# Nanobody design against an mRNA interferase from the Parcubacteria group

Target, mRNA interferase: MYIPDQGDIIYFNFSPSVGREQKGVRPAMVISRDIFNQSSGLAVVCPITSKQKNYPFEVLVEADQIYGFALIDQARAIDYNAREFKFISRAGAALIEEIKAKFISIVS

Starting nanobody, numbered sequentially along the chain: DVQLVESGGGSVQAGGSLRLSCAASGRHIYLAARAWFRQAPGKEREFVVAINRVFDTTSYADSVKGRFTISVDNAKDTVYLQMNSLKPEDTAVYYCAAGLEDPRSDDDYAYWGLGTQVTVSS

Structure prediction before any mutation:
Amino acid sequence: MYIPDQGDIIYFNFSPSVGREQKGVRPAMVISRDIFNQSSGLAVVCPITSKQKNYPFEVLVEADQIYGFALIDQARAIDYNAREFKFISRAGAALIEEIKAKFISIVS
Amino acid sequence: DVQLVESGGGSVQAGGSLRLSCAASGRHIYLAARAWFRQAPGKEREFVVAINRVFDTTSYADSVKGRFTISVDNAKDTVYLQMNSLKPEDTAVYYCAAGLEDPRSDDDYAYWGLGTQVTVSS
Repeated sequence: MYIPDQGDIIYFNFSPSVGREQKGVRPAMVISRDIFNQSSGLAVVCPITSKQKNYPFEVLVEADQIYGFALIDQARAIDYNAREFKFISRAGAALIEEIKAKFISIVS
Repeated sequence: DVQLVESGGGSVQAGGSLRLSCAASGRHIYLAARAWFRQAPGKEREFVVAINRVFDTTSYADSVKGRFTISVDNAKDTVYLQMNSLKPEDTAVYYCAAGLEDPRSDDDYAYWGLGTQVTVSS
């Protein structure tokens, strides 16, 4: 059984969503660690959009063949056992650290 | 960068068929969502069809269901639109689009071709 791990890029269906929340099937980066994900059945993810939308806290994502913009301020927990998802690629360590730092800046 | 190039447009009599192609080239990035839009003179650009290659799902505008079929050649990174039973109302410039998601709104696609003209005469 696949357990989401920090830095994984997955396709996930974010619908239903409201307001400025990203919706529909789209890639997202897992920012929570695998040990938390395994024990909780949840993963915290940041959605990725293909077009720059000038949202606050956008981060350019270049990971393998993925090119897009992670929306750090739209991070949310997902139940990865209750919804269909597919693993696509993994982010490099530098990108993971950049996204983590920006997420911490929102809450610190 | 990514370039999308449409081909296969032209003129055809009503009831005829055309097959459009959209080849992607340039930077090798993952383009899970591929779509076709069209714009008739004096009208806004409208959604025709999209395919999401991750979940193998397709979505067609009601006006083209049953007549148009989208397909993908992954080896050539090319998307096709087979248009059958063409009507004068299908006359438009057809644009291909690509991105990470497969929305019906043209605002959500990052990459666009320059378009190819399709003319259907009665």

All structures and outcomes here are computed predictions, with no measured affinity behind them.

## The CDR loops around target Tyr11

Round 1 introduced I29V/Y30K/N52R, and predicted affinity fell sharply against the starting design, which stayed the reference. In the binder's CDR1, Ile29 had rested on target Tyr67, while Tyr30 lay against target Tyr11, Gln65, Ile66 and Ile88 and paired its backbone with Gln65. Binder Asn52, in CDR2, only grazed the target. The variant had no reliable pose. A lysine in that largely hydrophobic patch may have been costly, but the mutations were not separated.

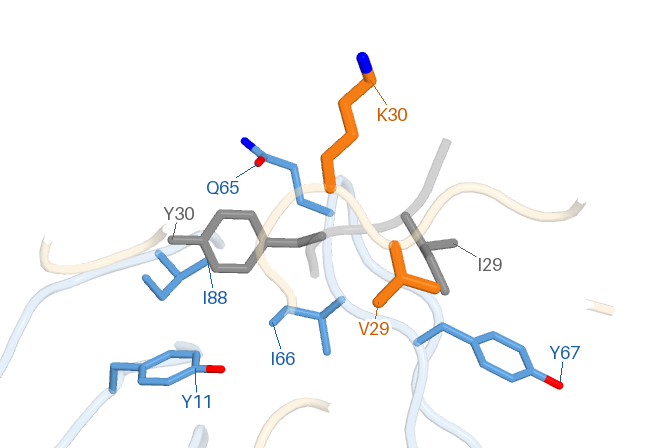
Y30K and I29V near target Tyr11, Gln65, Ile66, Tyr67 and Ile88, with old side chains gray, new ones orange and target residues blue. Each close-up shows one of several predicted models, with close polar atoms joined by dashes; a bond that most other predictions lack is treated as absent in the text.

Round 2, L100Q/E101D/D107G in CDR3, was far inferior by the score. Binder Leu100 had covered target Pro27 and Ser50 and hydrogen-bonded to Tyr11 through its backbone. Binder Glu101 had formed a salt bridge with target Arg26, while Asp107 made little contact. No dependable complex emerged, perhaps because glutamine was too polar or aspartate too short.

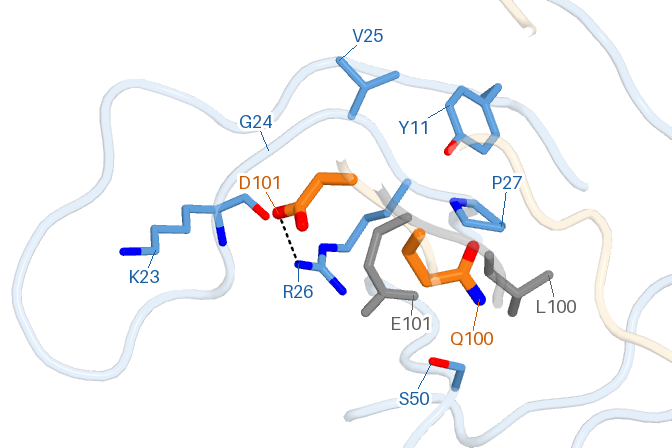
L100Q and E101D beside target Tyr11, Arg26, Pro27 and Ser50.

## CDR3 near target Val25 and Lys53

In round 3, D102F left predicted affinity about level and was not kept. Binder Asp102 had no consistent partner, and the phenylalanine only brushed target Val25, so the ring added little buried surface.

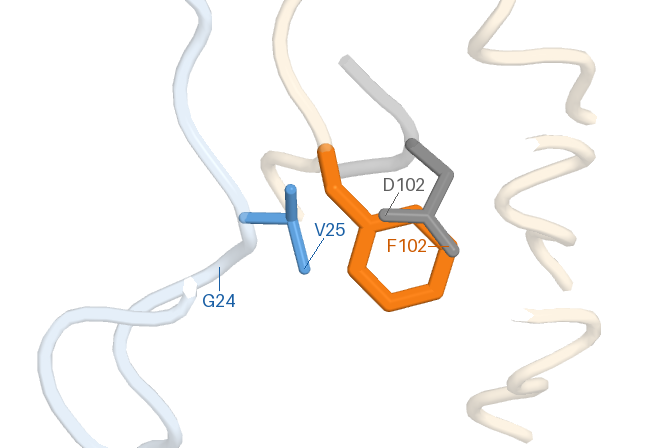
D102F beside target Gly24 and Val25.

With D108E in round 4, predicted affinity rose, and this variant became the reference. Both binder residues made a backbone hydrogen bond to target Ser50 and a salt bridge with target Lys53. The longer glutamate may have reached the lysine more comfortably, but the unchanged contacts did not explain the gain.

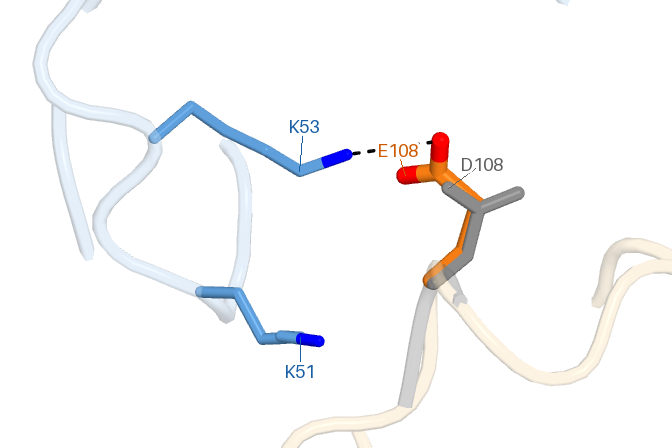
D108E near target Lys51 and Lys53.

## The patch formed by target Tyr11, Ile66 and Ile88

Round 5 tested Y30F, which was about equal by the score and was set aside. Binder Phe30 lost the contact with target Ile88 but still lay against Tyr11, Gln65 and Ile66, with the backbone bond intact. The tyrosine hydroxyl appeared dispensable.

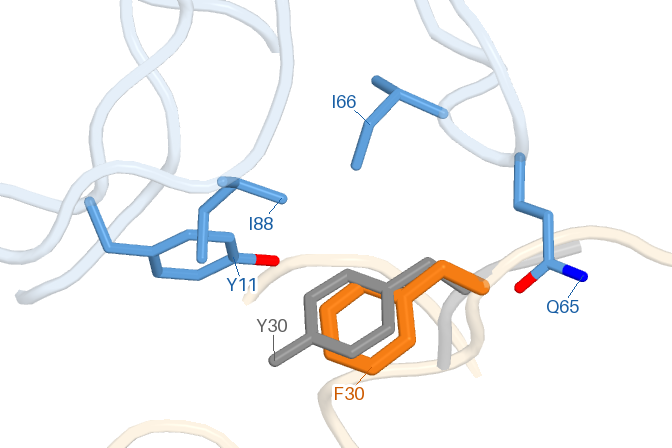
Y30F among target Tyr11, Gln65, Ile66 and Ile88.

Y30F/G99D/D102F, in round 6, likewise left predicted affinity and the reference unchanged. Binder Asp99 hydrogen-bonded to target Ser50, which glycine had only grazed, and Phe102 paired its backbone with target Val25. Those gains may have been offset, since binder Glu108 lost its salt bridge and Phe30, Val54 and Phe55 each gave up some packing.

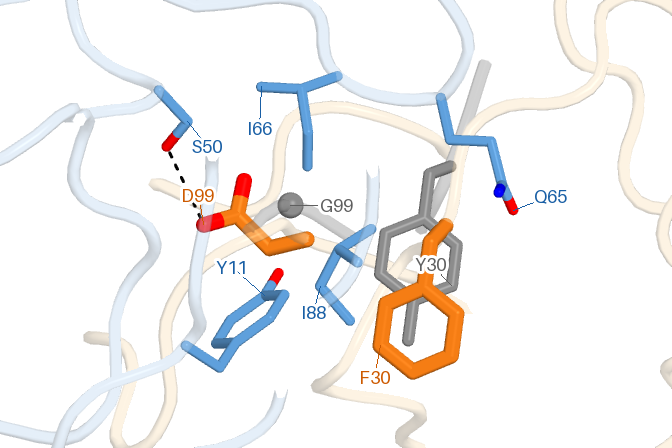
Y30F and G99D with target Tyr11, Ser50, Gln65, Ile66 and Ile88.

## CDR2 along target Glu84 to Ile88

Round 7 brought V54Y/F55Q/A110Q, a combination expected to reduce affinity greatly. Binder Val54 had sat against target Tyr11, Lys86 and Ile88, and Phe55 had spanned target Tyr11, Val25 and Glu84 to Lys86. In CDR3, Ala110 had touched target Ser50. The variant could not be placed with confidence. Crowding at position 54 and loss of the ring at 55 were both plausible causes.

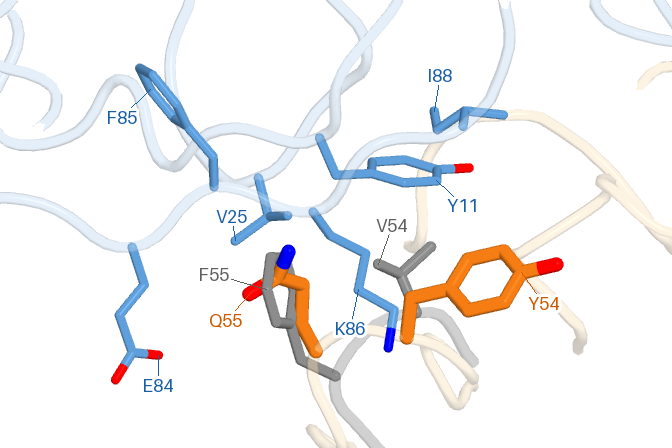
F55Q and V54Y near target Tyr11, Val25, Glu84, Phe85, Lys86 and Ile88.

In round 8, Y30F/F55W/L100D sent predicted affinity steeply down, and no credible pose remained. Y30F had been neutral alone, which pointed toward the other mutations. Tryptophan enlarged the binder's CDR2 ring, while aspartate put a charge where leucine had packed against target Ser50.

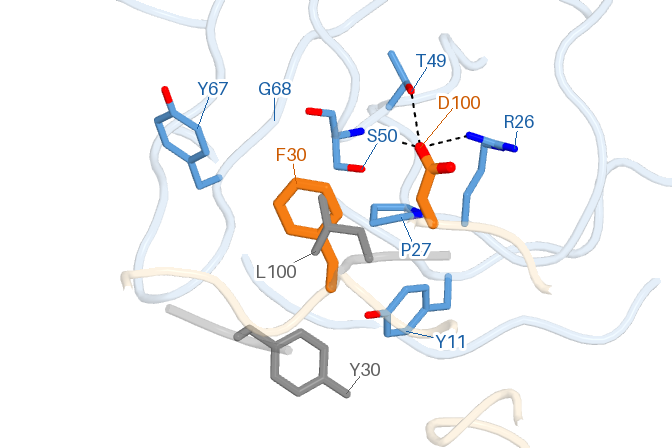
L100D and Y30F with target Tyr11, Arg26, Pro27, Ser50 and Tyr67.

## CDR1 and its base

The single mutation A33I, in round 9, was far inferior by the score. Binder Ala33 had no lasting target contact, yet replacing it left the pose undefined. The contacts offered no explanation, though a bulky branched side chain could have disturbed the packing that supports the binder's loops.

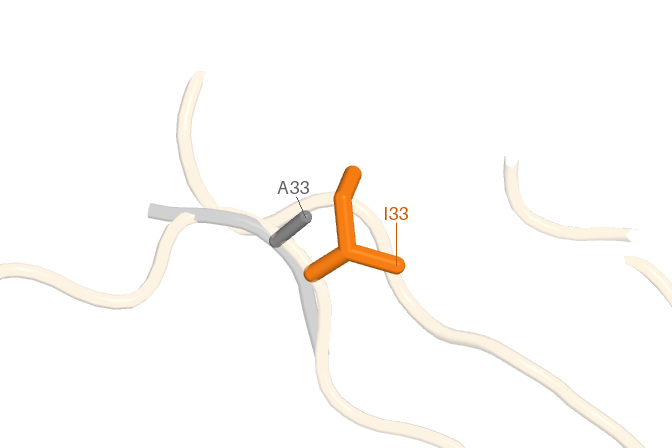
A33I, with no target residue close enough to be drawn.

Round 10 combined I29D/Y30F/E108D, and predicted affinity dropped heavily. Again there was no trustworthy complex. Phe30 had been tolerated, and Asp108 merely restored the starting residue. The likeliest cause was therefore I29D, which placed a charge where the binder's isoleucine had lain against target Tyr67.

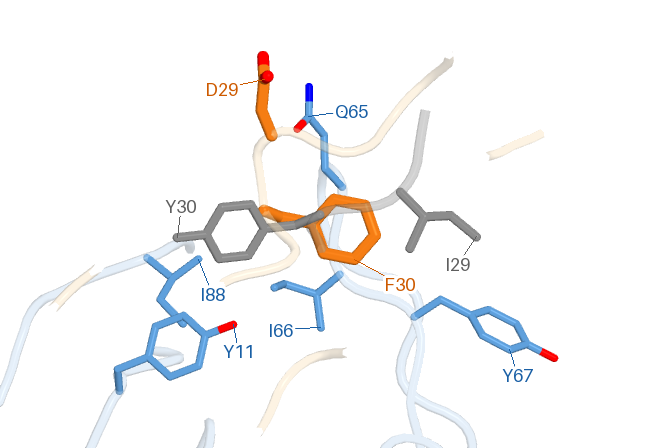
Y30F and I29D near target Tyr11, Gln65, Ile66, Tyr67 and Ile88.

A32P, in round 11, was expected to enhance affinity and joined D108E in the reference. Like alanine, the proline rested on target Tyr11, while binder Val54 exchanged a contact with target Ile88 for one with Val25. Proline restricts the backbone, so it may have held CDR1 in a suitable shape.

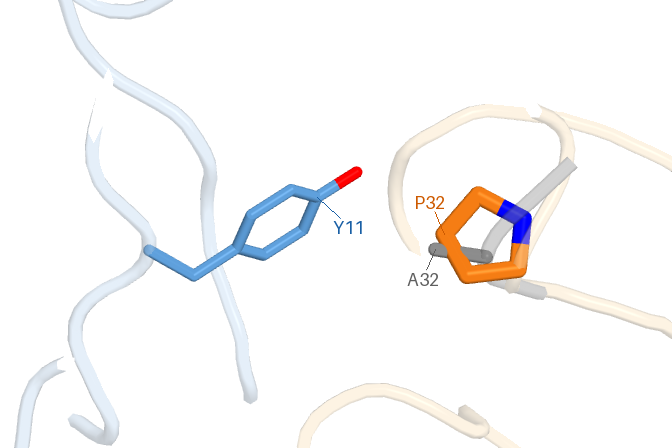
A32P against target Tyr11.

## The contacts with target Val25, Ser50 and Glu62 to Tyr67

Round 12 made T57H/G99S/D102Y, and predicted affinity fell. In CDR2, His57 gained a hydrogen bond to target Glu84. Binder Tyr102 packed against target Val25 and paired with its backbone, while Ser99 hardly reached target Ser50. Meanwhile binder Tyr30 lost contact with target Tyr11, and Asn52 and Val54 left Val25. These losses may have outweighed the new bonds, and the reference stood.

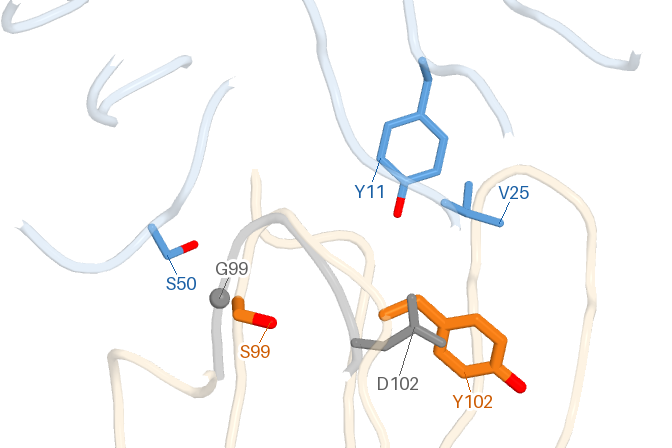
D102Y and G99S near target Tyr11, Val25 and Ser50.

H28Y/G99D/D102F, in round 13, proved superior by the score and became the reference. Binder His28 had engaged only target Gln65, whereas Tyr28 hydrogen-bonded to Glu62 and lay across Glu62, Gln65, Ile66 and Tyr67. Binder Ile29 traded its Tyr67 contact for a backbone bond with Gln65, and Asp99 and Phe102 repeated their bonds from round 6. That pair had brought no net gain then, so the larger ring at 28 probably mattered, although it was never tested alone.

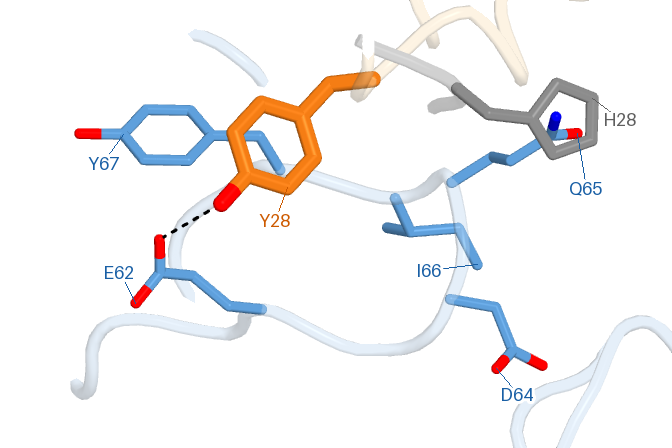
H28Y beside target Glu62, Gln65, Ile66 and Tyr67, with the old binder laid onto the new pose.

## The side chains surrounding target Tyr11

In round 14, Y30F/N52D/E108D raised predicted affinity, and all three mutations were carried forward. Binder Phe30 recovered the contact with target Tyr11 that Tyr30 had lost, and Asp52 kept the hydrogen bond that Asn52 had been making to the same tyrosine. Binder Glu108, by then paired with target Lys51, lost that salt bridge on shortening. Better packing or a charged hydrogen-bond acceptor at Tyr11 might have compensated, but neither was isolated.

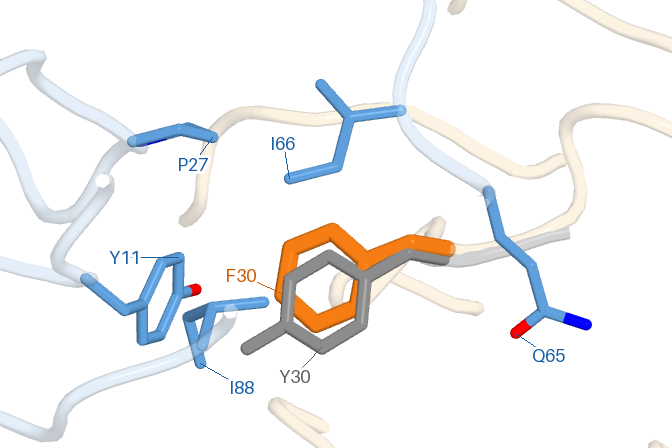
Y30F among target Tyr11, Pro27, Gln65, Ile66 and Ile88.

Round 15, F55W, made little difference to predicted affinity and was not adopted. Binder Trp55 still covered target Tyr11, Glu84, Phe85 and Lys86, losing only Val25. This tolerance made L100D the likelier culprit in round 8, although the background had since changed.

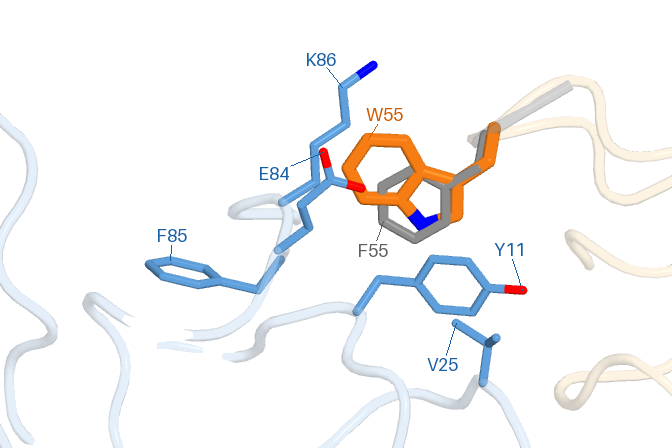
F55W against target Tyr11, Val25, Glu84, Phe85 and Lys86.

F30L/V54I/F55H, in round 16, was expected to reduce affinity severely. Binder Ile54 kept the contacts of valine, but Leu30 no longer reached target Tyr11, and His55 touched only Tyr11, giving up Val25 and Glu84 to Lys86. Binder Asp52 also lost its hydrogen bond. The smaller residues at 30 and 55 apparently left this surface poorly covered.

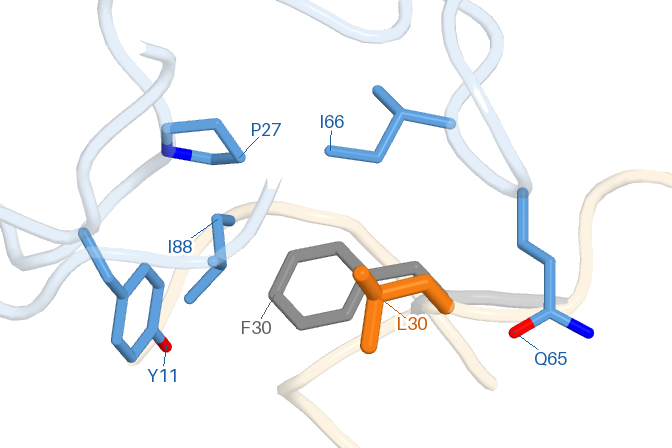
F30L near target Tyr11, Pro27, Gln65, Ile66 and Ile88.

Predicted affinity also fell with F30S in round 17. Binder Ser30 retained the backbone bond with target Gln65 and still touched Gln65 and Ile66, but lost Tyr11 and Ile88. As a single mutation, it suggested that the ring contributed packing beyond what the backbone supplied.

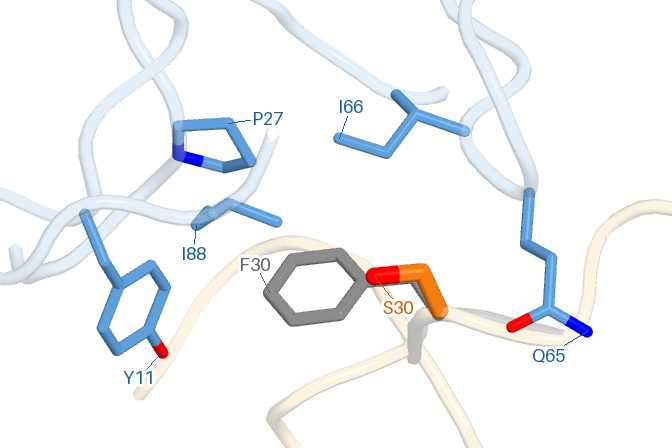
F30S near target Tyr11, Pro27, Gln65, Ile66 and Ile88.

## CDR1 along target Gln65

Round 18, Y28A/I29L/D99N, came out far inferior by the score. Neither Ala28 nor Leu29 of the binder held a stable contact, and Asn99 lacked the hydrogen bond to target Ser50. The pose shifted, and binder Phe30 lost target Ile66, Ile88 and its backbone bond with Gln65. New contacts with target Val25 and Phe12 apparently could not make up for the loosened CDR1.

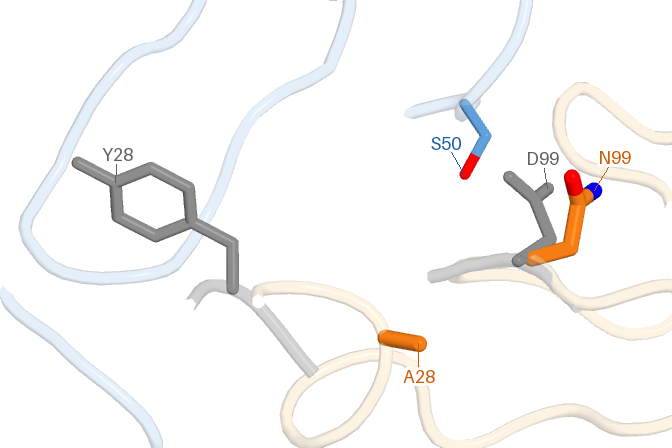
Y28A and D99N with target Ser50, the old binder laid onto the new pose.

In round 19, Y28P/D52N/F102D lowered predicted affinity. Binder Pro28 only skimmed target Gln65, and Ile29 lost its backbone bond there. Binder Asn52 still hydrogen-bonded to target Tyr11 but no longer packed on it. Binder Asp102 kept the backbone bond with target Val25, so that bond did not require a ring. Losing Tyr28 was a plausible cause, as in round 18, though it again came with other mutations.

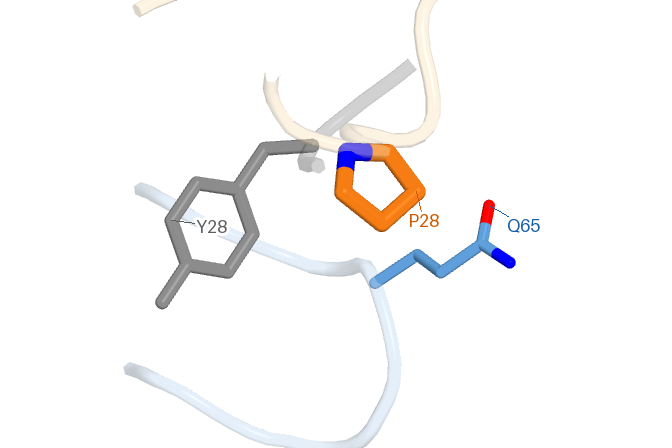
Y28P near target Gln65, with the old binder laid onto the new pose.

## The whole interface

The best design was the reference from round 14, which differed from the start by H28Y/Y30F/A32P/N52D/G99D/D102F. It was far superior to the start by the score, and its interface was modelled with confidence.

Final nanobody: DVQLVESGGGSVQAGGSLRLSCAASGRYIFLPARAWFRQAPGKEREFVVAIDRVFDTTSYADSVKGRFTISVDNAKDTVYLQMNSLKPEDTAVYYCAADLEFPRSDDDYAYWGLGTQVTVSS

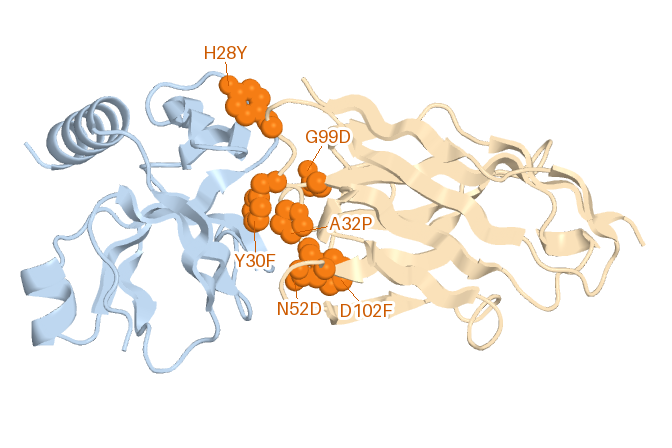
The final complex, with the target pale blue, the binder pale orange and side chains that differ from the start as orange spheres.

The predictions favored a binder that surrounded target Tyr11 and extended along Glu62 to Tyr67. In CDR1, that meant tyrosine at 28, isoleucine at 29, phenylalanine or tyrosine at 30 and proline at 32, with the backbone bonded to target Gln65. In CDR2, it meant a hydrogen-bonding residue at 52, aspartate in the best design, beside a compact valine at 54 and phenylalanine or tryptophan at 55 over target Glu84 to Lys86.

In CDR3, the favored design placed Asp99 on target Ser50, a hydrophobic Leu100 on Pro27 and Ser50, Glu101 on Arg26 and Thr49, and the backbone of 102 along Val25. The side chain at 102 seemed permissive, and the salt bridge from 108 was not essential. Binder Arg104 sat close to the like-charged target Lys51 and was never varied.

The clearest changes to avoid were a bulky residue at binder position 33 and a small polar one at 30, since A33I and F30S each lowered predicted affinity alone. On weaker evidence from combined mutations, the predictions also disfavored removing the ring at 28, a charge at 29 or 30, and smaller or polar replacements for Phe55 and Leu100.